The target, a splicing factor Cactin C-terminal domain-containing protein: MVAEEQALQREARKGMTDEEAEFSVEASLDNQVYLWSDKYRPRKPRYFNRVHTGFEWNKYNQTHYDMDNPPPKIVQGYKFNIFYPDLIDKSTTPEYFLTSCPDNRDFAILRFHAGPPYEDIAFKIVNREWEYSYKRGFRCQFHNNIFQLWFHFKRYRYRR

The starting binder, a nanobody: QVQLQESGGGLVQAGGSLRLSCTASGRTFSIILAGWFRQAPGKEREFVATVIWSDGSADYADSVKGRFTISRDNAKNTVYLQMNSLKPEDTAVYYCAALVMRRGEEIRMAEYWGQGTQVTVSS

Structure prediction before any mutation:
């Protein structure tokens, strides 16, 4: 168990940069009822997630700021790594769901679902349009018992 | 759910061409991203090409750039891979993958994979 978790943590830490920080603040879900709960005791998956922040260097900011006086940092993306070592059915990739926060549309709830014995787990994230370019770092894959959902937001460009 | 069906694989001489097709079928859905991956014997599955469904922009692995072209047909829910100037090292099973959105009470996102189609390039 400790050794297995350590192996998953080592796999999830690959490629971590200095601009990234651990992101572990879960969003609450309403009481969840699992039809399989009489056969498998429900439990939340472990995870190692990252948030990437940085300066937005659009055309406007390039003319008003510099490296000595930079613009404010913004969240530029996330790397979710959800650990599912005991997942009963590993033949399908875990799913995710997006819901805008009703009280603040600048945020969304990102909920992960994989199936027994794992409960859903959710996070509150910035609600901006995602960059789906694989070369720009988009990943959605289930490998070595880790579900990876990695993305950056589309970069703001000054538009007049 | 959604099923992906590849076609167009086969045997071809080096320098030749093949066109792969992959059609998504199922209940109401929208494709967000689709692409091709490949796996040669004894190697891990690797990225080949992707296309963003909304605007058609494409990304390619460096090893295929300039030789392969990905495209899609919105009306047919079909993604294509045109493979030109094929080399023996392109020999692999080619897999189609798609990130699919379904609207309902929540936006549900899921990635689906095809069964693969063999491409063999003889020298």
């Amino acid at each position: 168990m400790v050794a297995e978790e350590q192996a998953l943590q080592r796999e999830a830490r690959k490629g971590m940069t200095d601009e990234e920080a651990e992101f572990s603040v879960e969003a609450s879900l309403d009481n969840q009822v699992y039809l399989w709960s009489d056969k498998y005791r429900p439990r939340k998956p472990r995870y190692f997630n990252r948030v990437h922040t940085g300066f937005e260097w659009n055309k406007y900011n390039q003319t008003h700021y510099d490296m000595d006086n930079p613009p404010p940092k913004i969240v530029q993306g996330y790397k979710f790594n959800i650990f599912y070592p005991d997942l009963i059915d590993k033949s399908t990739t875990p799913e995710y769901f997006l819901t805008s926060c009703p009280d603040n549309r600048d945020f969304a709830i990102l909920r992960f679902h994989a199936g027994p014995p794992y409960e859903d787990i959710a996070f509150k994230i910035v609600n901006r349009e995602w960059e789906y370019s694989y070369k720009r770092g988009f990943r959605c894959q289930f490998h070595n018992n880790i579900f990876q959902l990695w993305f950056h937001f589309k970069r703001y460009r000054y538009r007049r | 759910q959604v099923q992906l069906q590849e076609s167009g694989g086969g045997l071809v001489q080096a320098g030749g061409s093949l066109r792969l097709s992959c059609t998504a079928s199922g209940r109401t859905f929208s494709i967000i991203l689709a692409g091709w991956f490949r796996q040669a014997p004894g190697k891990e599955r690797e990225f080949v090409a992707t296309v963003i469904w909304s605007d058609g922009s494409a990304d390619y692995a460096d090893s295929v750039k300039g030789r392969f072209t990905i495209s899609r047909d919105n009306a047919k829910n079909t993604v294509y891979l045109q493979m030109n100037s094929l080399k023996p090292e392109d020999t692999a099973v080619y897999y189609c993958a798609a990130l699919v959105m379904r609207r309902g009470e929540e936006i549900r996102m899921a990635e689906y994979w095809g069964q693969g189609t063999q491409v063999t390039v003889s020298s």

The site has two main parts. The nanobody's CDR3 runs along a target strand, E95 to T99, while CDR1, CDR2 and the framework meet a target loop bearing Y132, S133, Y134, K135 and F138. Numbering is sequential along each chain, with no antibody scheme. Nothing here is measured: structures and outcomes alike are computed. Each mutant is built on, and compared with, the current lead, initially the starting nanobody.

What does I32L do in CDR1?

Prediction: It underperforms badly in silico. I32 rests against target Y132, which leucine only grazes. The two side chains are equal in size, so the position of the branch probably matters.

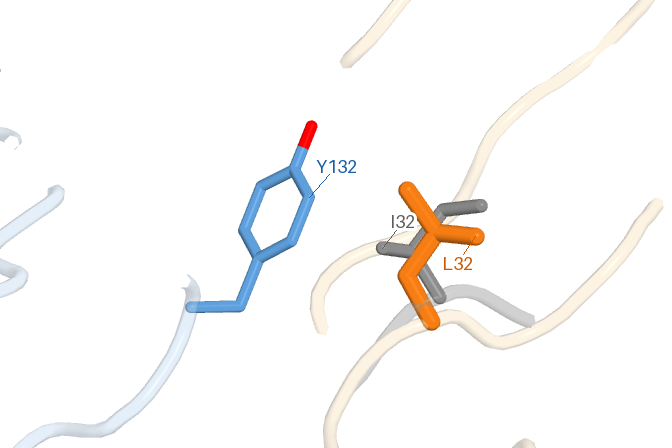
I32L beside target Y132, with the old side chain gray, the new one orange and the target blue. In every panel, a dashed line is a polar contact in that particular model; the discussion ignores those that don't recur across predictions.

How does I52Y/L99K/M109Y, spanning CDR2 and CDR3, fare?

Prediction: The trio is predicted to be very damaging. In the current lead, I52 skims the target loop, L99 sits against target Y132 and F138, and M109 lies on target Y96. The mutant cannot be placed reliably. A charge among aromatic rings could be costly, but no change is tested alone.

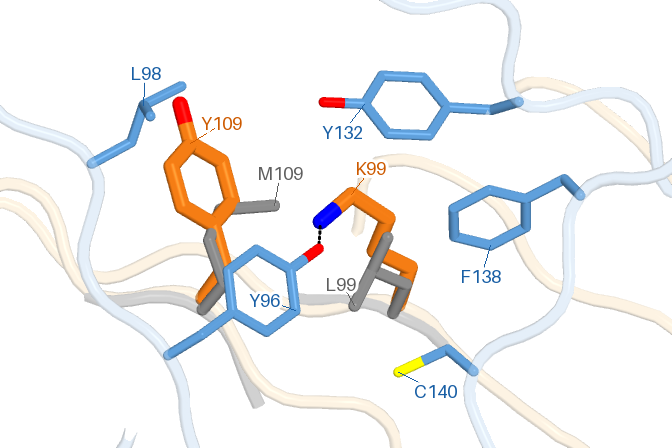
L99K and M109Y with target Y96, L98, Y132, F138 and C140.

What about D59Y in CDR2?

Prediction: This change is predicted to be harmful. D59 hydrogen-bonds to target S133 and leans on K135. Tyrosine touches both but loses the bond, suggesting that contact alone is a poor substitute.

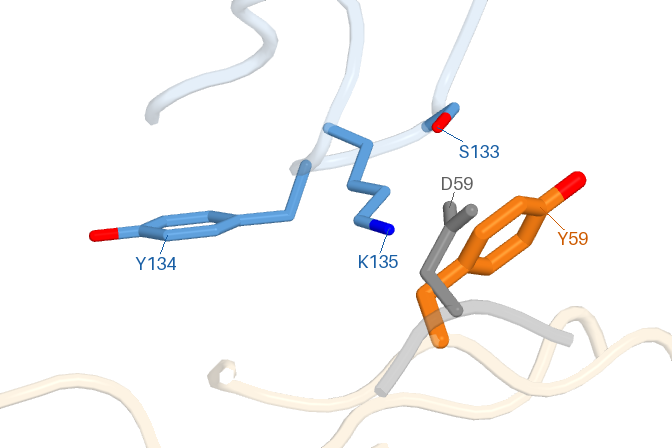
D59Y with target S133, Y134 and K135.

What happens with L33F/E106L/E111D, in CDR1 and CDR3?

Prediction: The mutant underperforms by a wide margin in silico. Beforehand, L33 meets target F138, E111 meets target C140, and E106 lies on target F97 while forming a salt bridge with target R111. Leucine cannot make that bridge, but without a dependable model of the complex the cause stays open.

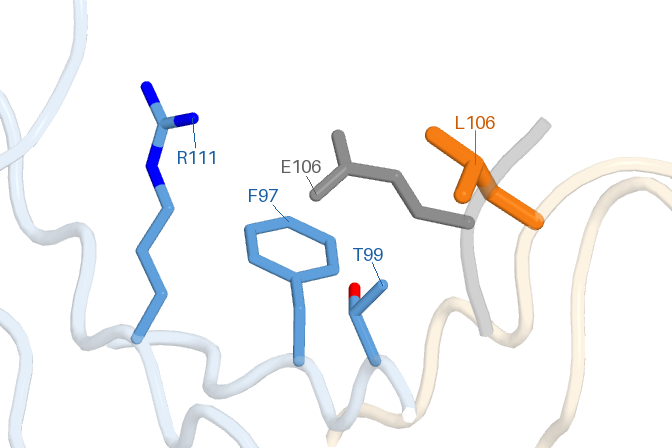
E106L with target F97, T99 and R111.

Where does M101A/I107V/M109F, all in CDR3, leave the design?

Prediction: It strongly outperforms the starting nanobody in silico and becomes the current lead. Neither M101 nor A101 makes lasting contact with the target. V107 loses isoleucine's backbone hydrogen bond to target L98 and only brushes the strand. F109 keeps methionine's backbone bond and packing with target Y96, and binder R108 now packs against target E95. An aromatic ring may suit Y96 better, though the contacts do not clearly explain so large a gain, and credit belongs to the set.

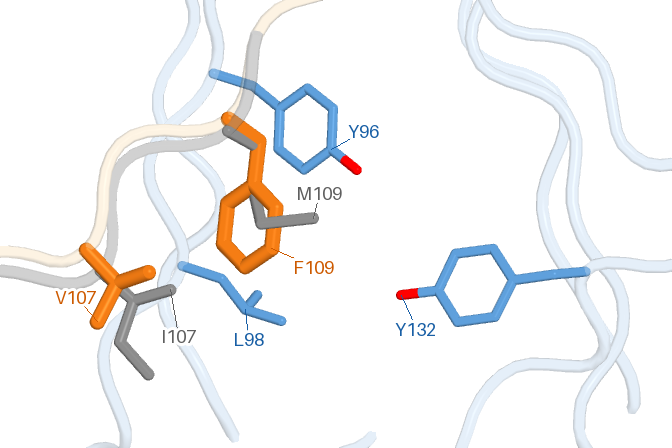
M109F and I107V with target Y96, L98 and Y132.

What follows from V107I/F109L/A110V in the same loop?

Prediction: Together they are predicted to be highly damaging. The current lead has V107 near the target strand, F109 on target Y96 and A110 on target E95, whereas the mutant finds no convincing placement. Reshaping three nearby side chains may upset CDR3's fit along the strand.

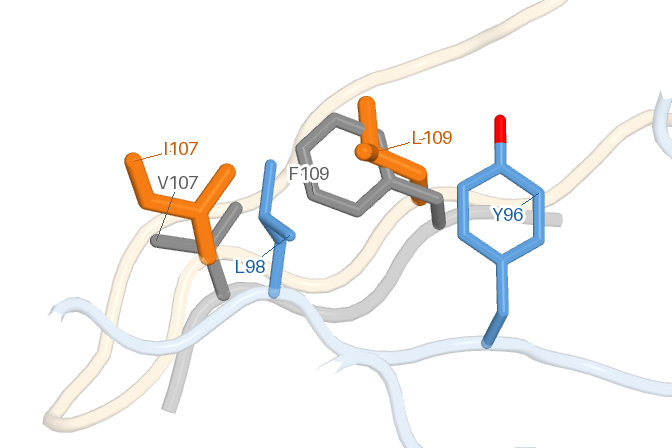
F109L and V107I with target Y96 and L98.

How does CDR3 respond to E106P?

Prediction: Proline is predicted to be tolerated, with no real gain, so E106 stays. Glutamate's hydrogen bond to target T99 and salt bridge to target R111 disappear, while proline nestles against target F97 and T99. Those polar links may add little, or the packing may compensate.

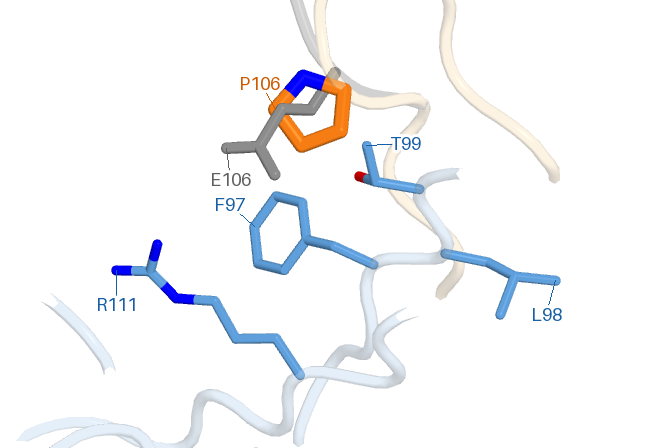
E106P with target F97, L98, T99 and R111.

And D59L in CDR2?

Prediction: Leucine underperforms in silico. In the current lead, D59 hydrogen-bonds to target S133 and the backbone of Y134. Leucine touches target Y134 and K135 but makes neither bond. As with tyrosine, losing the carboxylate seems to be the cost.

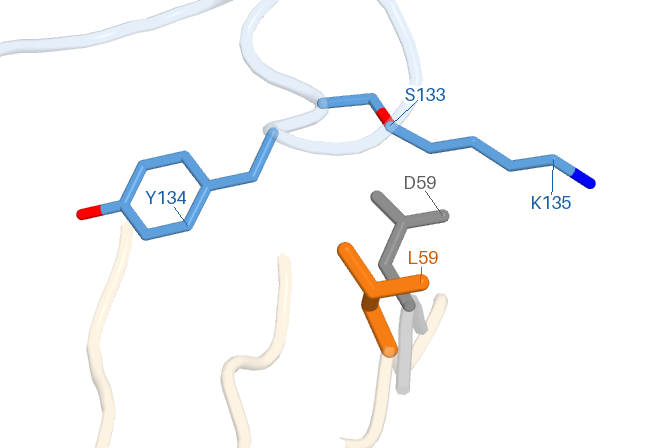
D59L with target S133, Y134 and K135.

What does L33W/D59E/F109L, one change per CDR, bring?

Prediction: This combination is predicted to be severely harmful. W33 retains contact with target F138 and adds Y132. E59 keeps aspartate's hydrogen bonds and adds one to the backbone of target K135, and L109 preserves the bond and packing with target Y96. These contacts do not account for the drop, a reminder that more contacts need not mean a better design.

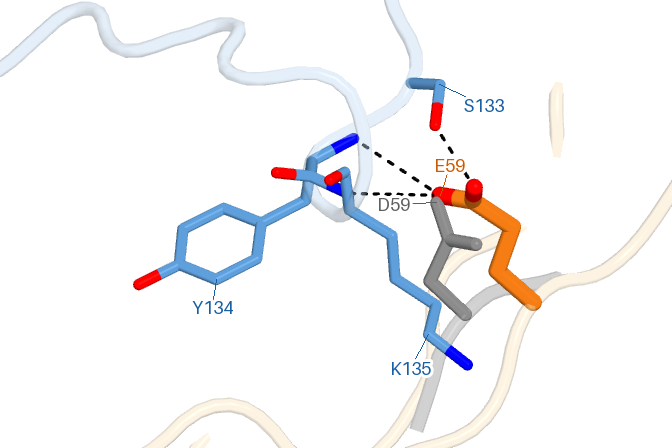
D59E with target S133, Y134 and K135.

How does L99I/E106P/V107G play out in CDR3?

Prediction: It underperforms heavily in silico. L99 touches target Y96, Y132 and F138; isoleucine keeps only F138 and picks up C140. P106 has no stable contact, although G107 regains the backbone bond to target L98. Elsewhere, binder D59 loses its bond to target Y134, and binder R108 its packing against target E95. Since E106P alone is tolerated, suspicion falls on the other changes or the combination.

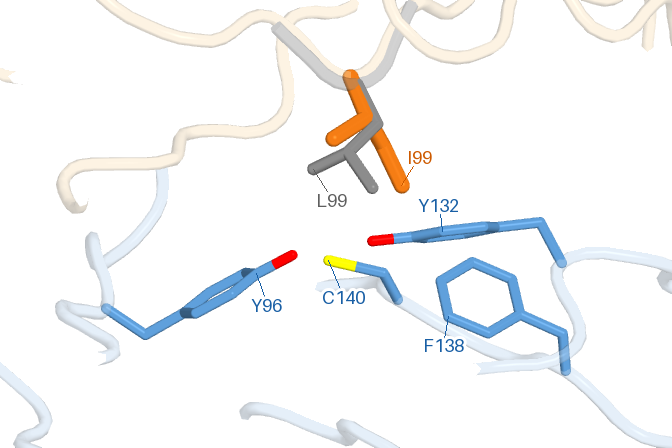
L99I with target Y96, Y132, F138 and C140.

What comes of L33N/L99I/F109L, across CDR1 and CDR3?

Prediction: The set is predicted to be very harmful. All three original side chains lie against target aromatics: L33 on F138, L99 on Y96, Y132 and F138, and F109 on Y96. Poorer hydrophobic packing is plausible, but the mutant's position is too uncertain to tell.

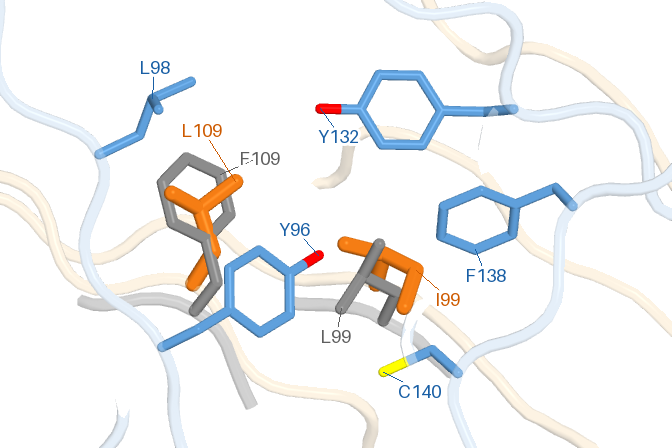
L99I and F109L with target Y96, L98, Y132, F138 and C140.

What is the effect of A110K in CDR3?

Prediction: Lysine is predicted to be advantageous, and this mutant becomes the current lead. Like alanine it touches target E95, but it also hydrogen-bonds to the backbone of target T93. Binder V107 recovers the backbone bond to target L98, and binder F109 now reaches L98 too. A long, positive side chain may suit the acidic E95 and help seat the loop.

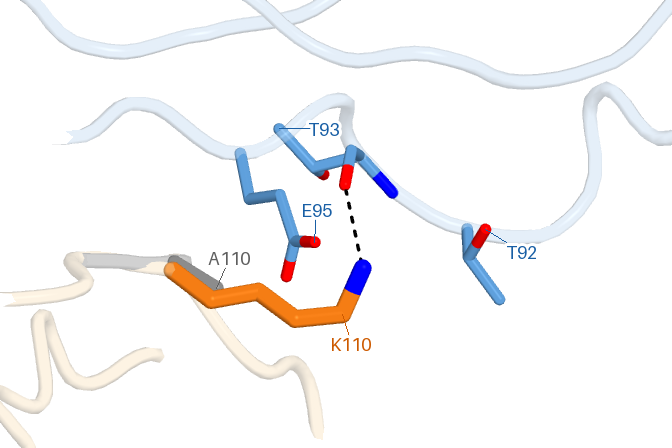
A110K with target T92, T93 and E95.

How about R108S, two residues away?

Prediction: The swap is predicted to be harmless but no better, and R108 is retained. Serine keeps arginine's contacts with target E95 and F97 and adds a hydrogen bond to E95, while binder K110 loses its bond to target T93. The bonds may offset each other, or neither may matter much.

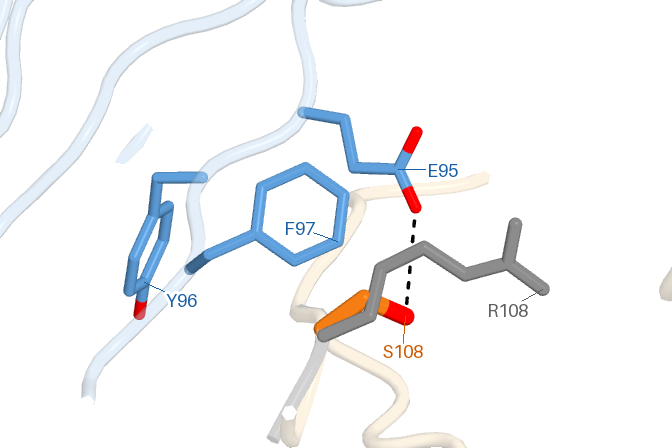
R108S with target E95, Y96 and F97.

What does L33V do in CDR1?

Prediction: It performs about level with the current lead in silico and is not carried forward. Valine trades leucine's contact with target F138 for one with Y132, and binder D59 gains a hydrogen bond to the backbone of target K135. A modest aliphatic side chain can apparently use either ring.

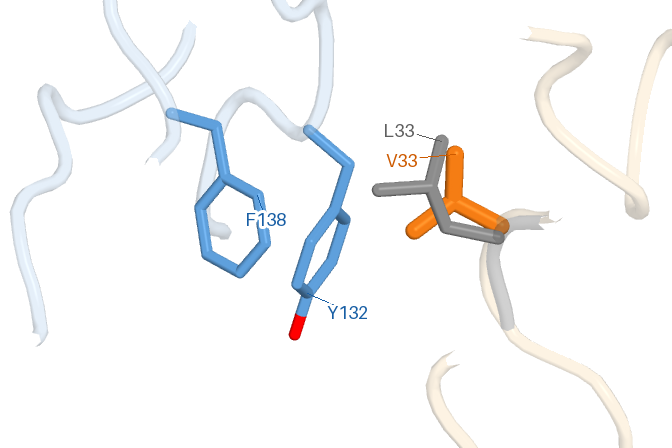
L33V with target Y132 and F138.

How does L33Q/L99I/F109G, in CDR1 and CDR3, compare?

Prediction: In silico, it underperforms sharply. Q33 exchanges packing against target F138 for a hydrogen bond to the backbone of target Y132, and I99 leaves both rings for target C140. G109 keeps the backbone bond to target Y96 but has no side chain to cover Y96 and L98. Binder E111 gains a backbone bond to target T93, yet the new polar links seem unable to replace the lost hydrophobic contact.

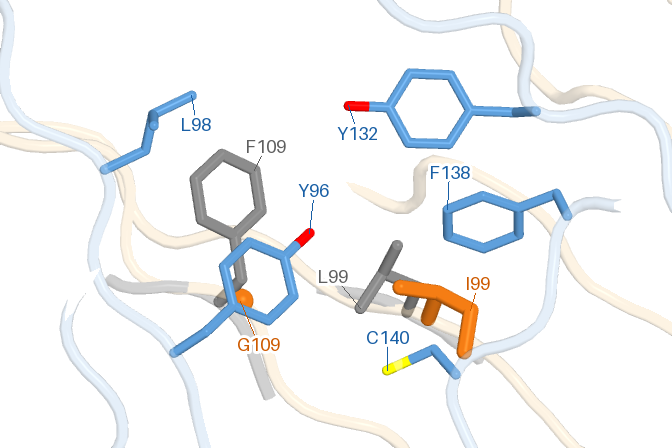
L99I and F109G with target Y96, L98, Y132, F138 and C140.

The best design overall is M101A/I107V/M109F/A110K, which far outperforms the starting nanobody in silico and has a confidently modelled interface.

Its sequence: QVQLQESGGGLVQAGGSLRLSCTASGRTFSIILAGWFRQAPGKEREFVATVIWSDGSADYADSVKGRFTISRDNAKNTVYLQMNSLKPEDTAVYYCAALVARRGEEVRFKEYWGQGTQVTVSS

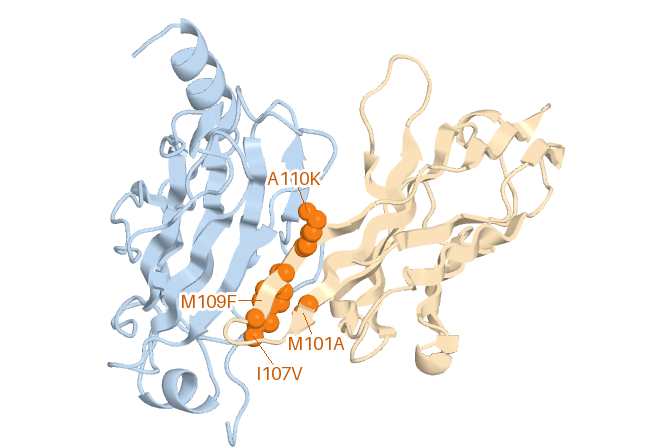
The final complex, with the target pale blue, the binder pale orange and side chains that differ from the start as orange spheres.

So what does this target want? Along its strand, the predictions favor a CDR3 whose backbone pairs with target Y96 and L98, with lysine at binder position 110 beside target E95. They also favor F109 together with A101 and V107, although that set is never separated into single changes. Binder positions 106 and 108 are more forgiving, accepting proline and serine respectively.

At the target loop, the predictions favor isoleucine at binder position 32, leucine or valine at 33, and a hydrogen-bonding aspartate at 59. The best design also keeps L99 against target Y132 and F138. Framework F37 and F47 against target Y134, and D62 paired with target K135, support the modelled interface but are never varied.

The single changes to avoid are I32L, D59Y and D59L. Replacing binder L99 or F109 also looks risky: every mutant that does so falls far behind in silico, though always with other changes alongside.